Researcher: The target is the bacterial nucleoid-associated protein EOP11_16535, possibly just one domain of it. The site spans a glycine-rich loop, its flanking strands and nearby helices bearing methionines and charged residues.

The target sequence is: MRRGGGGGGGGMGNMQQLMQQAKQMQQKMEQMQAELATKTVEGAAGGGAVKAVVSGKQELISLVIAPEALEGADAEMLSDMVKGAVNEALRKSLELQNSMMGGAMGGMSLPPGLF

The starting binder is an antibody Fv: VH: EVQLQESGPSLVKPSQTLSLTCSVTGDSITSHFWSWIRKFPGNKLEYMGYIATGGSTDYHPSLKSRISITRDTSKNQYYLQLNSVTTEDTATYYCARDRFYYWGQGTSVTVSS VL: DIVLTQSPATLSVTPGDSVSLSCRASQSIYKLLHWYQQKSHESPRLLIKYATRLESGIPSRFSGSGSGTDFTLSINSVETEDFGMYFCQQVYENPYTFGGGTKLEIK

Predicted starting complex, target first:
């Protein structure tokens, strides 16, 4: 905290400025997290036979399977399509998060080691 | 039944934007994923990308910097824009519905001075 | 990108012959592969969906087999209408890539 003990306020002034920067970054991160929760991305497999919708916070919101995809499908093939669709949506959710994090952090100074 | 029909210019000059339309009948454009695919001279097929039911897109990585797929749900149409074309973009362009059971007849595009 | 390698590039046969066309994927795509026929100046025609399922309206002389990385399209007793290009397409993940094609031609 304070360098040089209780002799002066100069060391506290530097620490308070760092704490204000950390608070501003925390507020930006909270705003980003709230915004991500309202956004969605889509993934698909089987050429669209299975579609997944995932939030910006990587939560699966919906999964739609075309009725025609069930004709003659075994459980393994259907499971593989679901896995493919969900994983594609999750990758897009991560890309969205990275894009918004890059934009939010572009105007801020980051403390060393935060990343 | 479901029909897809490509339309647009057959000749585009290098560095210009290629713009194509796919008109869909017999189905709602918001019910499926819709794709663009092209076939080069020499019979090579390339999957270009799609527009999803909610309007989001996903493109082949090699085209991502210059491709755009959009739609107009009131006209039941979707579109391809390919920027900064070169002679290497000369191909027959197809629209196709998801799962690829339905294809348009194709439209031939030549990129030449 | 998932690479599909088709072989042979060209297959010359006499009507009545039986043939097999190969498609090999660079990674497992399970059974998520389609086979198409394309004749000159036509759109691709879906023959086999999901590696083994014959599409409605396609003659039963066409069949598909395989899973994982190795796939085969078979034509039992080739007819004159069967000559043309044949493509495989993976439908496991975007971009939904195609093989380079096999040309089936009359000997």
């Amino acid at each position: 905290m304070r360098r040089g003990g209780g002799g002066g306020g100069g060391g506290m002034g530097n620490m308070q400025q760092l704490m204000q920067q950390a608070k501003q970054m925390q507020q930006k991160m909270e705003q980003m997290q709230a915004e991500l929760a309202t956004k969605t991305v889509e993934g698909a497999a089987g050429g669209g036979a299975v579609k997944a919708v995932v939030s910006g916070k990587q939560e699966l919101i919906s999964l739609v399977i075309a009725p025609e995809a069930l004709e003659g499908a075994d459980a393994e093939m259907l499971s593989d399509m679901v896995k493919g669709a969900v994983n594609e949506a999750l990758r897009k959710s991560l890309e969205l998060q990275n894009s918004m994090m890059g934009g939010a952090m572009g105007g801020m100074s980051l403390p060393p080691g935060l990343f | 039944e479901v029909q897809l029909q490509e339309s647009g210019p057959s000749l585009v000059k290098p560095s210009q934007t290629l713009s194509l339309t796919c008109s869909v009948t017999g189905d709602s454009i918001t019910s499926h994923f819709w794709s663009w695919i092209r076939k080069f001279p020499g019979n090579k097929l390339e999957y270009m990308g799609y527009i999803a039911t909610g309007g989001s897109t996903d493109y082949h990585p090699s085209l991502k910097s210059r491709i755009s797929i959009t739609r107009d749900t009131s006209k039941n149409q979707y579109y391809l824009q390919l920027n900064s074309v070169t002679t290497e973009d000369t191909a027959t362009y197809y629209c196709a519905r998801d799962r690829f059971y339905y294809w348009g007849q194709g439209t031939s595009v030549t990129v030449s001075s | 990108d998932i690479v599909l390698t088709q072989s042979p590039a060209t297959l010359s046969v006499t009507p009545g012959d039986s043939v097999s066309l190969s498609c090999r994927a660079s990674q497992s795509i399970y059974k998520l592969l389609h086979w198409y026929q394309q004749k000159s100046h036509e759109s691709p025609r879906l023959l086999i969906k999901y590696a083994t399922r014959l599409e409605s309206g396609i003659p039963s002389r066409f069949s598909g087999s395989g899973s994982g990385t190795d796939f085969t399209l078979s034509i039992n007793s080739v007819e004159t209408e069967d000559f043309g290009m044949y493509f495989c397409q993976q439908v496991y993940e975007n971009p939904y890539t195609f093989g380079g094609g096999t040309k089936l031609e009359i000997k």

Modeller: H: and L: mark the binder's heavy and light chains, each numbered sequentially; unprefixed residues are the target's. Structures and binding changes alike are computed predictions, not laboratory measurements.

Researcher: Would you expect H:G54R to help the starting binder engage the target?

Modeller: No, predicted engagement seems unaffected. The glycine in CDR-H2 only grazes E42. Arginine lies against E42 and V53 and hydrogen-bonds to E42 through its backbone, but these additions bring no evident advantage. The starting design remains the running best.

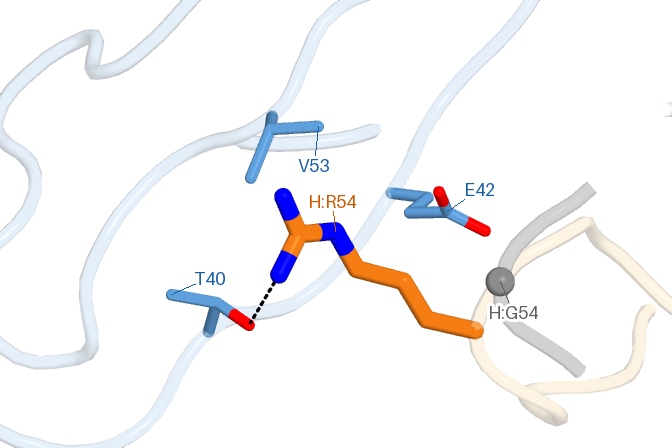
H:G54R near target T40, E42 and V53, with the old side chain gray, the new one orange and target residues blue. The close-ups each come from a single predicted structure, whose polar contacts are dashed; the discussion ignores those that don't recur across predictions.

Researcher: Is the L:V91H mutant expected to keep, gain or lose binding?

Modeller: It is likely to lose binding. This CDR-L3 valine rests against G46, and their backbones share a hydrogen bond. The histidine mutant cannot be placed reliably, so I can only infer that a larger ring fits poorly so near the target's loop.

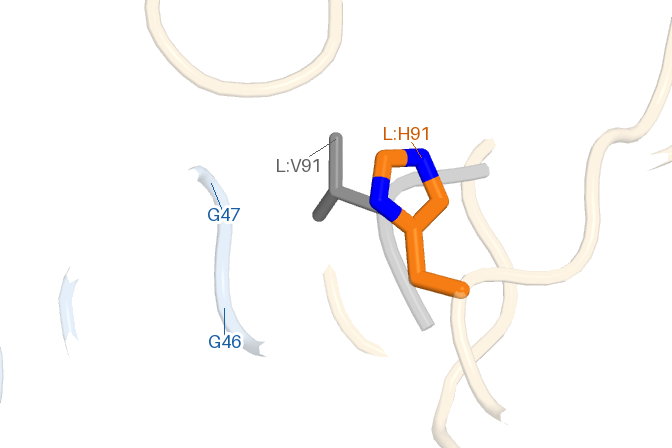
L:V91H beside target G46 and G47.

Researcher: Up, down or flat: how does H:S56I affect binding?

Modeller: Down, in the prediction. The CDR-H2 serine hydrogen-bonds to E42, which isoleucine's side chain cannot do. The mutant's pose is uncertain, but a greasy group beside a carboxylate is a plausible cause.

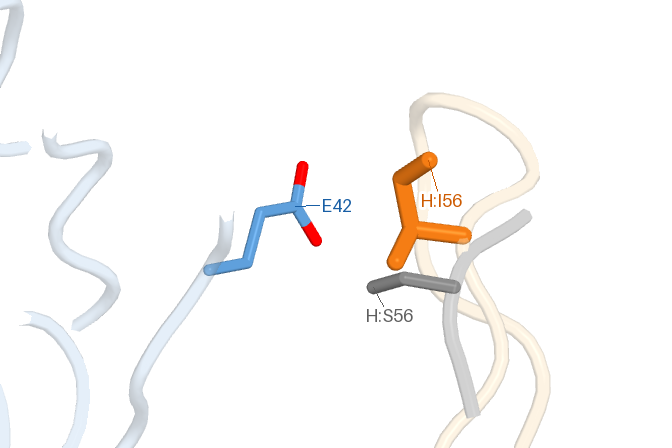
H:S56I beside target E42.

Researcher: Does H:R99Y leave binding intact?

Modeller: Yes, predicted binding is essentially untouched. The CDR-H3 arginine contacts A49, forms a salt bridge with E68 and bonds backbone to backbone with G47. Tyrosine gives up the salt bridge but keeps the rest and adds contact with G48, suggesting that the charge is dispensable. The arginine stays.

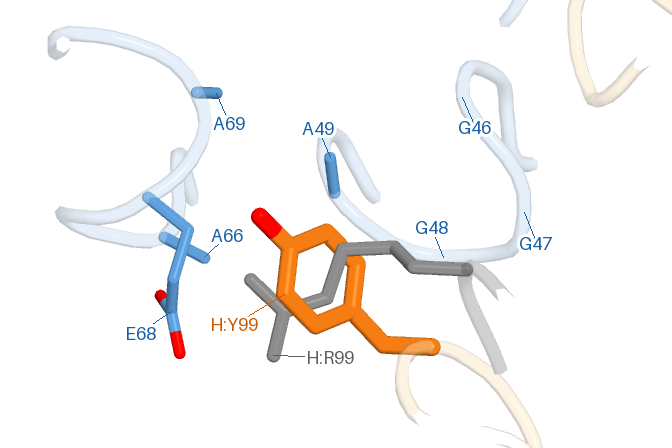
H:R99Y with target G46 through A49, A66 and E68.

Researcher: Does the H:Y50Q mutant bind more tightly than the running best?

Modeller: No, it is predicted to bind less tightly. This CDR-H2 tyrosine hydrogen-bonds to E88 and K92. Glutamine is polar too, but shorter and more flexible, so it may fail to bridge them. There is no dependable pose to confirm that.

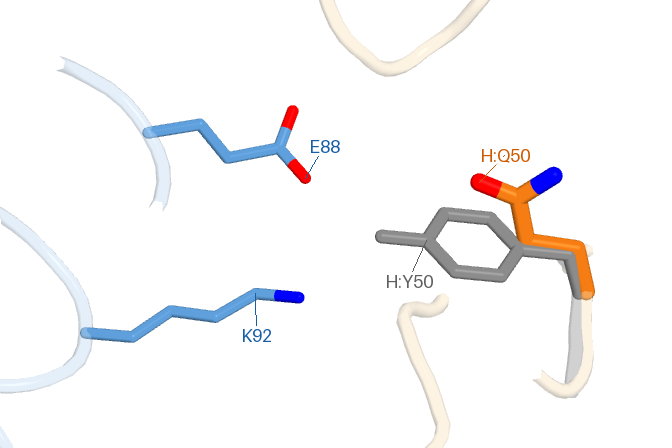
H:Y50Q laid onto the earlier design's pose, with target E88 and K92.

Researcher: Would you expect H:F33H to help engagement?

Modeller: No, I expect little difference. The CDR-H1 phenylalanine sits against A44, G48 and K51. Histidine keeps K51 and exchanges the others for contact and a hydrogen bond with E42. That looks like an even trade, and phenylalanine is retained.

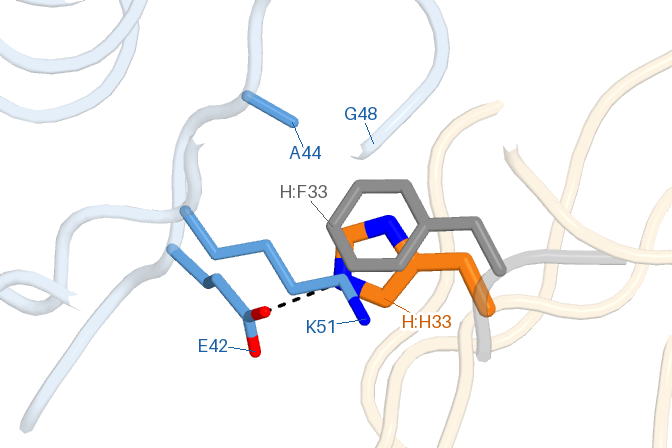
H:F33H among target E42, A44, G48 and K51.

Researcher: Should H:F100T keep, gain or lose binding?

Modeller: It is likely to lose binding. This CDR-H3 phenylalanine only brushes G47, and the mutant's placement is unreliable, so contacts do not explain the loss. The ring may support the antibody's own loop or chain pairing.

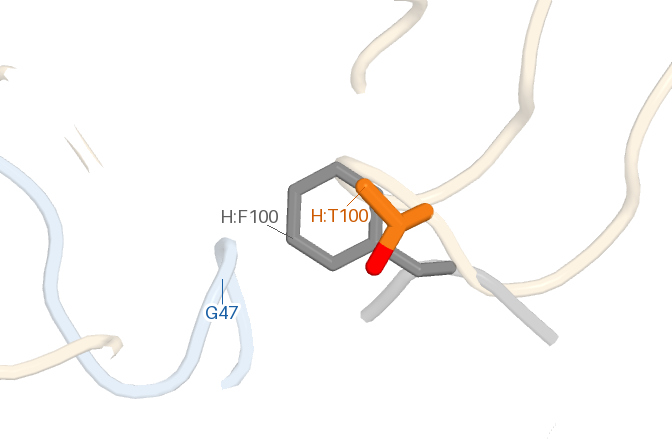
H:F100T laid onto the earlier design's pose, near target G47.

Researcher: Is binding up, down or flat with L:L32M?

Modeller: Up, as modelled. The CDR-L1 leucine meets M77 and M81; methionine keeps both and reaches G46, perhaps because its flexible chain adapts to this hydrophobic patch. Elsewhere, H:F33 gains contact with G43, L:Y50 with E68, and L:Y92 forms a backbone hydrogen bond with G46. This mutant becomes the running best.

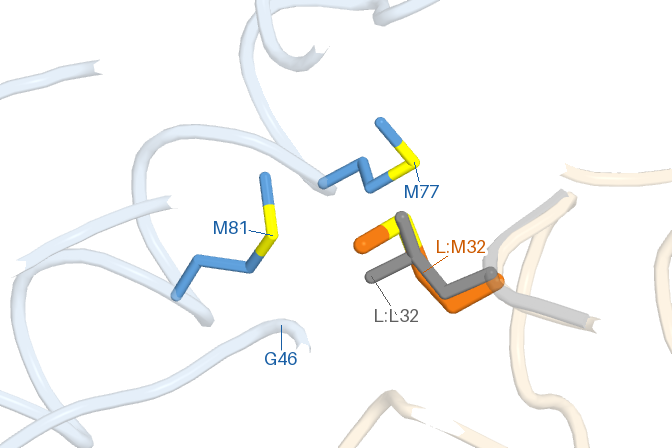
L:L32M with target G46, M77 and M81, the old binder laid onto the new pose.

Researcher: Does adding L:Y92R leave binding intact?

Modeller: Yes, and predicted binding improves greatly. In CDR-L3, the tyrosine's backbone bond to G46 gives way to an arginine salt bridge with D80. H:Y50 gains contact with E88 and a bond to the E42 backbone, while H:S56 bonds to K92. Lost are the L:M32 contact with G46 and hydrogen bonds from L:Y30 to D80 and L:Y96 to G47. Charge pairing probably drives the gain, though the wider rearrangement may contribute. The substitution is carried forward.

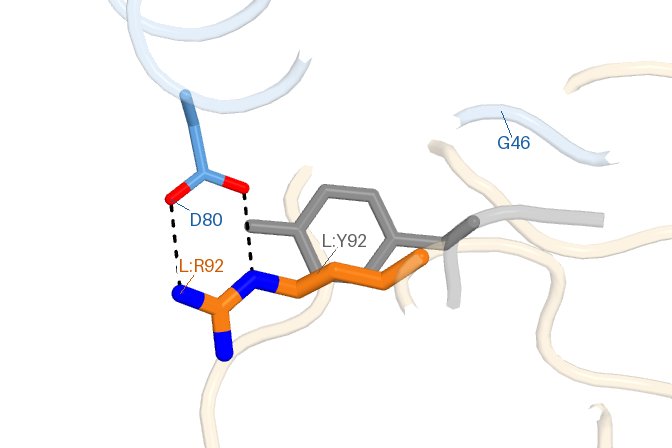
L:Y92R with target G46 and D80.

Researcher: With L:N94H added, is binding tighter than in the running best?

Modeller: Yes, it is predicted to be tighter. Both asparagine and histidine at this CDR-L3 position merely skim E88, so the contacts offer no explanation. The running best now carries L:L32M+L:Y92R+L:N94H.

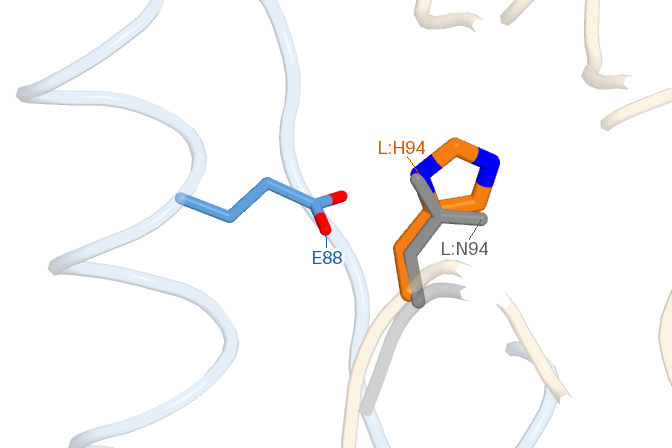
L:N94H near target E88.

Researcher: Would you expect H:T53A to help?

Modeller: No, modelled engagement seems unaffected. In the running best, this CDR-H2 threonine bonds to E42 through its backbone. Alanine hardly reaches E42 and H:Y50 loses its packing against E88, but H:S56 gains a hydrogen bond to E42, possibly compensating. The substitution is not kept.

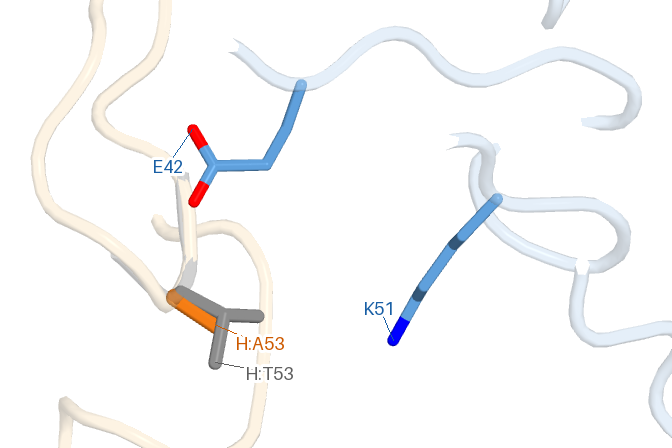
H:T53A with target E42 and K51.

Researcher: Is L:V91W expected to keep, gain or lose binding?

Modeller: It is likely to lose a great deal. Valine now nestles against G46 and G47, with backbone bonds to both. Tryptophan retains only contact with G46. H:T53 gains a bond to E42, but H:F33 loses G43, and H:Y50 loses its E42 bond and E88 packing. As with histidine, I infer that bulk disrupts the close approach to the loop.

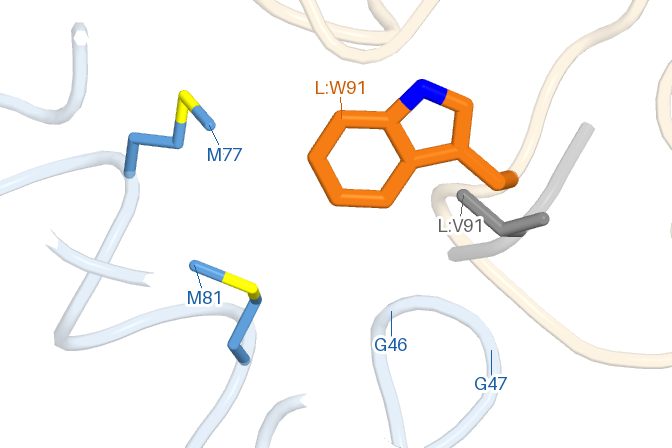
L:V91W with target G46, G47, M77 and M81.

Researcher: Up, down or flat for the reversion L:M32L?

Modeller: Flat, by prediction. Leucine gives up methionine's contact with D80 but still meets M77 and M81. Methionine's earlier advantage therefore seems to depend on context: with L:R92 and L:H94 present, either hydrophobic residue serves. The running best keeps methionine.

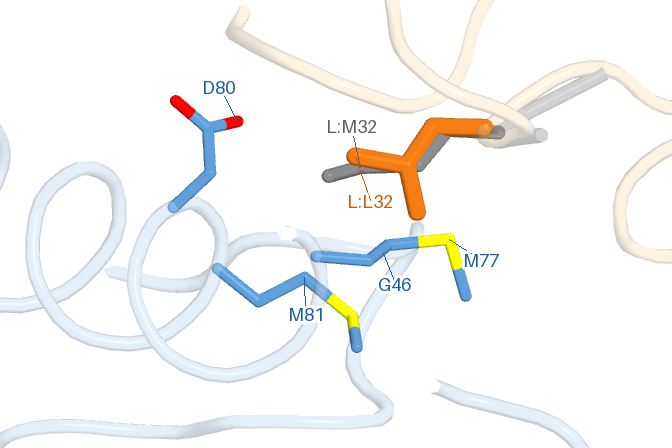
L:M32L with target G46, M77, D80 and M81.

Researcher: Does H:R99G leave binding intact?

Modeller: Yes, it is computed to be essentially unchanged. Glycine loses the packing and salt bridge with E68, but also removes a positive charge close to K51. The backbone bond to G47 survives, as it does with tyrosine, so the main chain seems to matter most here. The running best is unchanged.

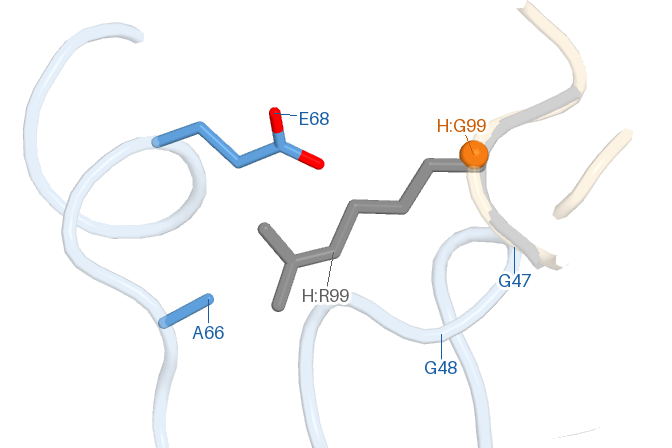
H:R99G with target G47, G48, A66 and E68.

Researcher: Does H:Y50S bind more tightly than the running best?

Modeller: No, far less tightly in the prediction. Tyrosine lies against E88 and hydrogen-bonds to E88, K92 and the E42 backbone; serine makes no lasting contact. H:F33 and H:S56 also lose contacts along the strand, and new ones, including a salt bridge from H:D58 to K92, do not compensate. Together with glutamine, this suggests that polarity is insufficient without tyrosine's reach and ring.

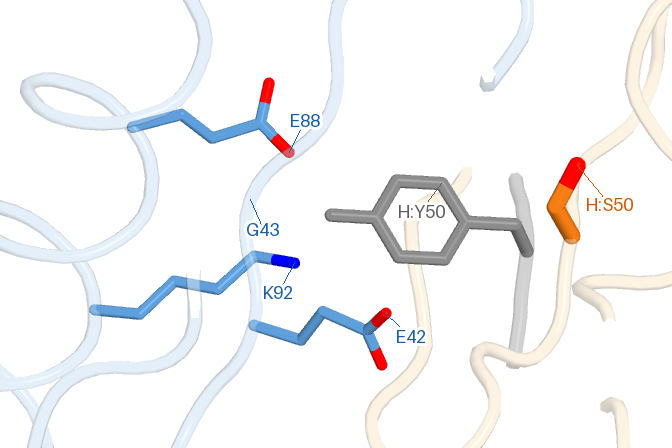
H:Y50S with target E42, G43, E88 and K92.

Researcher: Which design comes out best overall?

Modeller: L:L32M+L:Y92R+L:N94H, which is predicted to bind far better than the start, with a confidently modelled interface.

Its sequence is: VH: EVQLQESGPSLVKPSQTLSLTCSVTGDSITSHFWSWIRKFPGNKLEYMGYIATGGSTDYHPSLKSRISITRDTSKNQYYLQLNSVTTEDTATYYCARDRFYYWGQGTSVTVSS VL: DIVLTQSPATLSVTPGDSVSLSCRASQSIYKMLHWYQQKSHESPRLLIKYATRLESGIPSRFSGSGSGTDFTLSINSVETEDFGMYFCQQVREHPYTFGGGTKLEIK

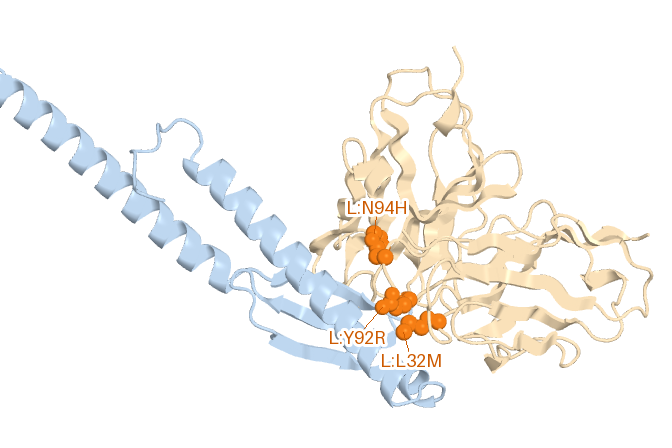
The final complex, with the target pale blue, the binder pale orange and side chains that differ from the start as orange spheres.

Researcher: What does this target want from a binder?

Modeller: The predictions favor a compact L:V91 whose backbone meets the glycine loop, tyrosine at H:50 spanning the strand and the E88/K92 helix, and arginine at L:92 facing D80. They also favor methionine or leucine at L:32 against M77 and M81, and a small polar H:S56 near E42. L:H94 and H:F100 are preferred for reasons the contacts leave open. H:33, H:53, H:54 and H:99 tolerate the substitutions tried, so an extra contact alone promises little. The changes to avoid are bulky rings at L:91, shorter polar residues at H:50, a branched hydrophobe at H:56 and threonine in place of the ring at H:100.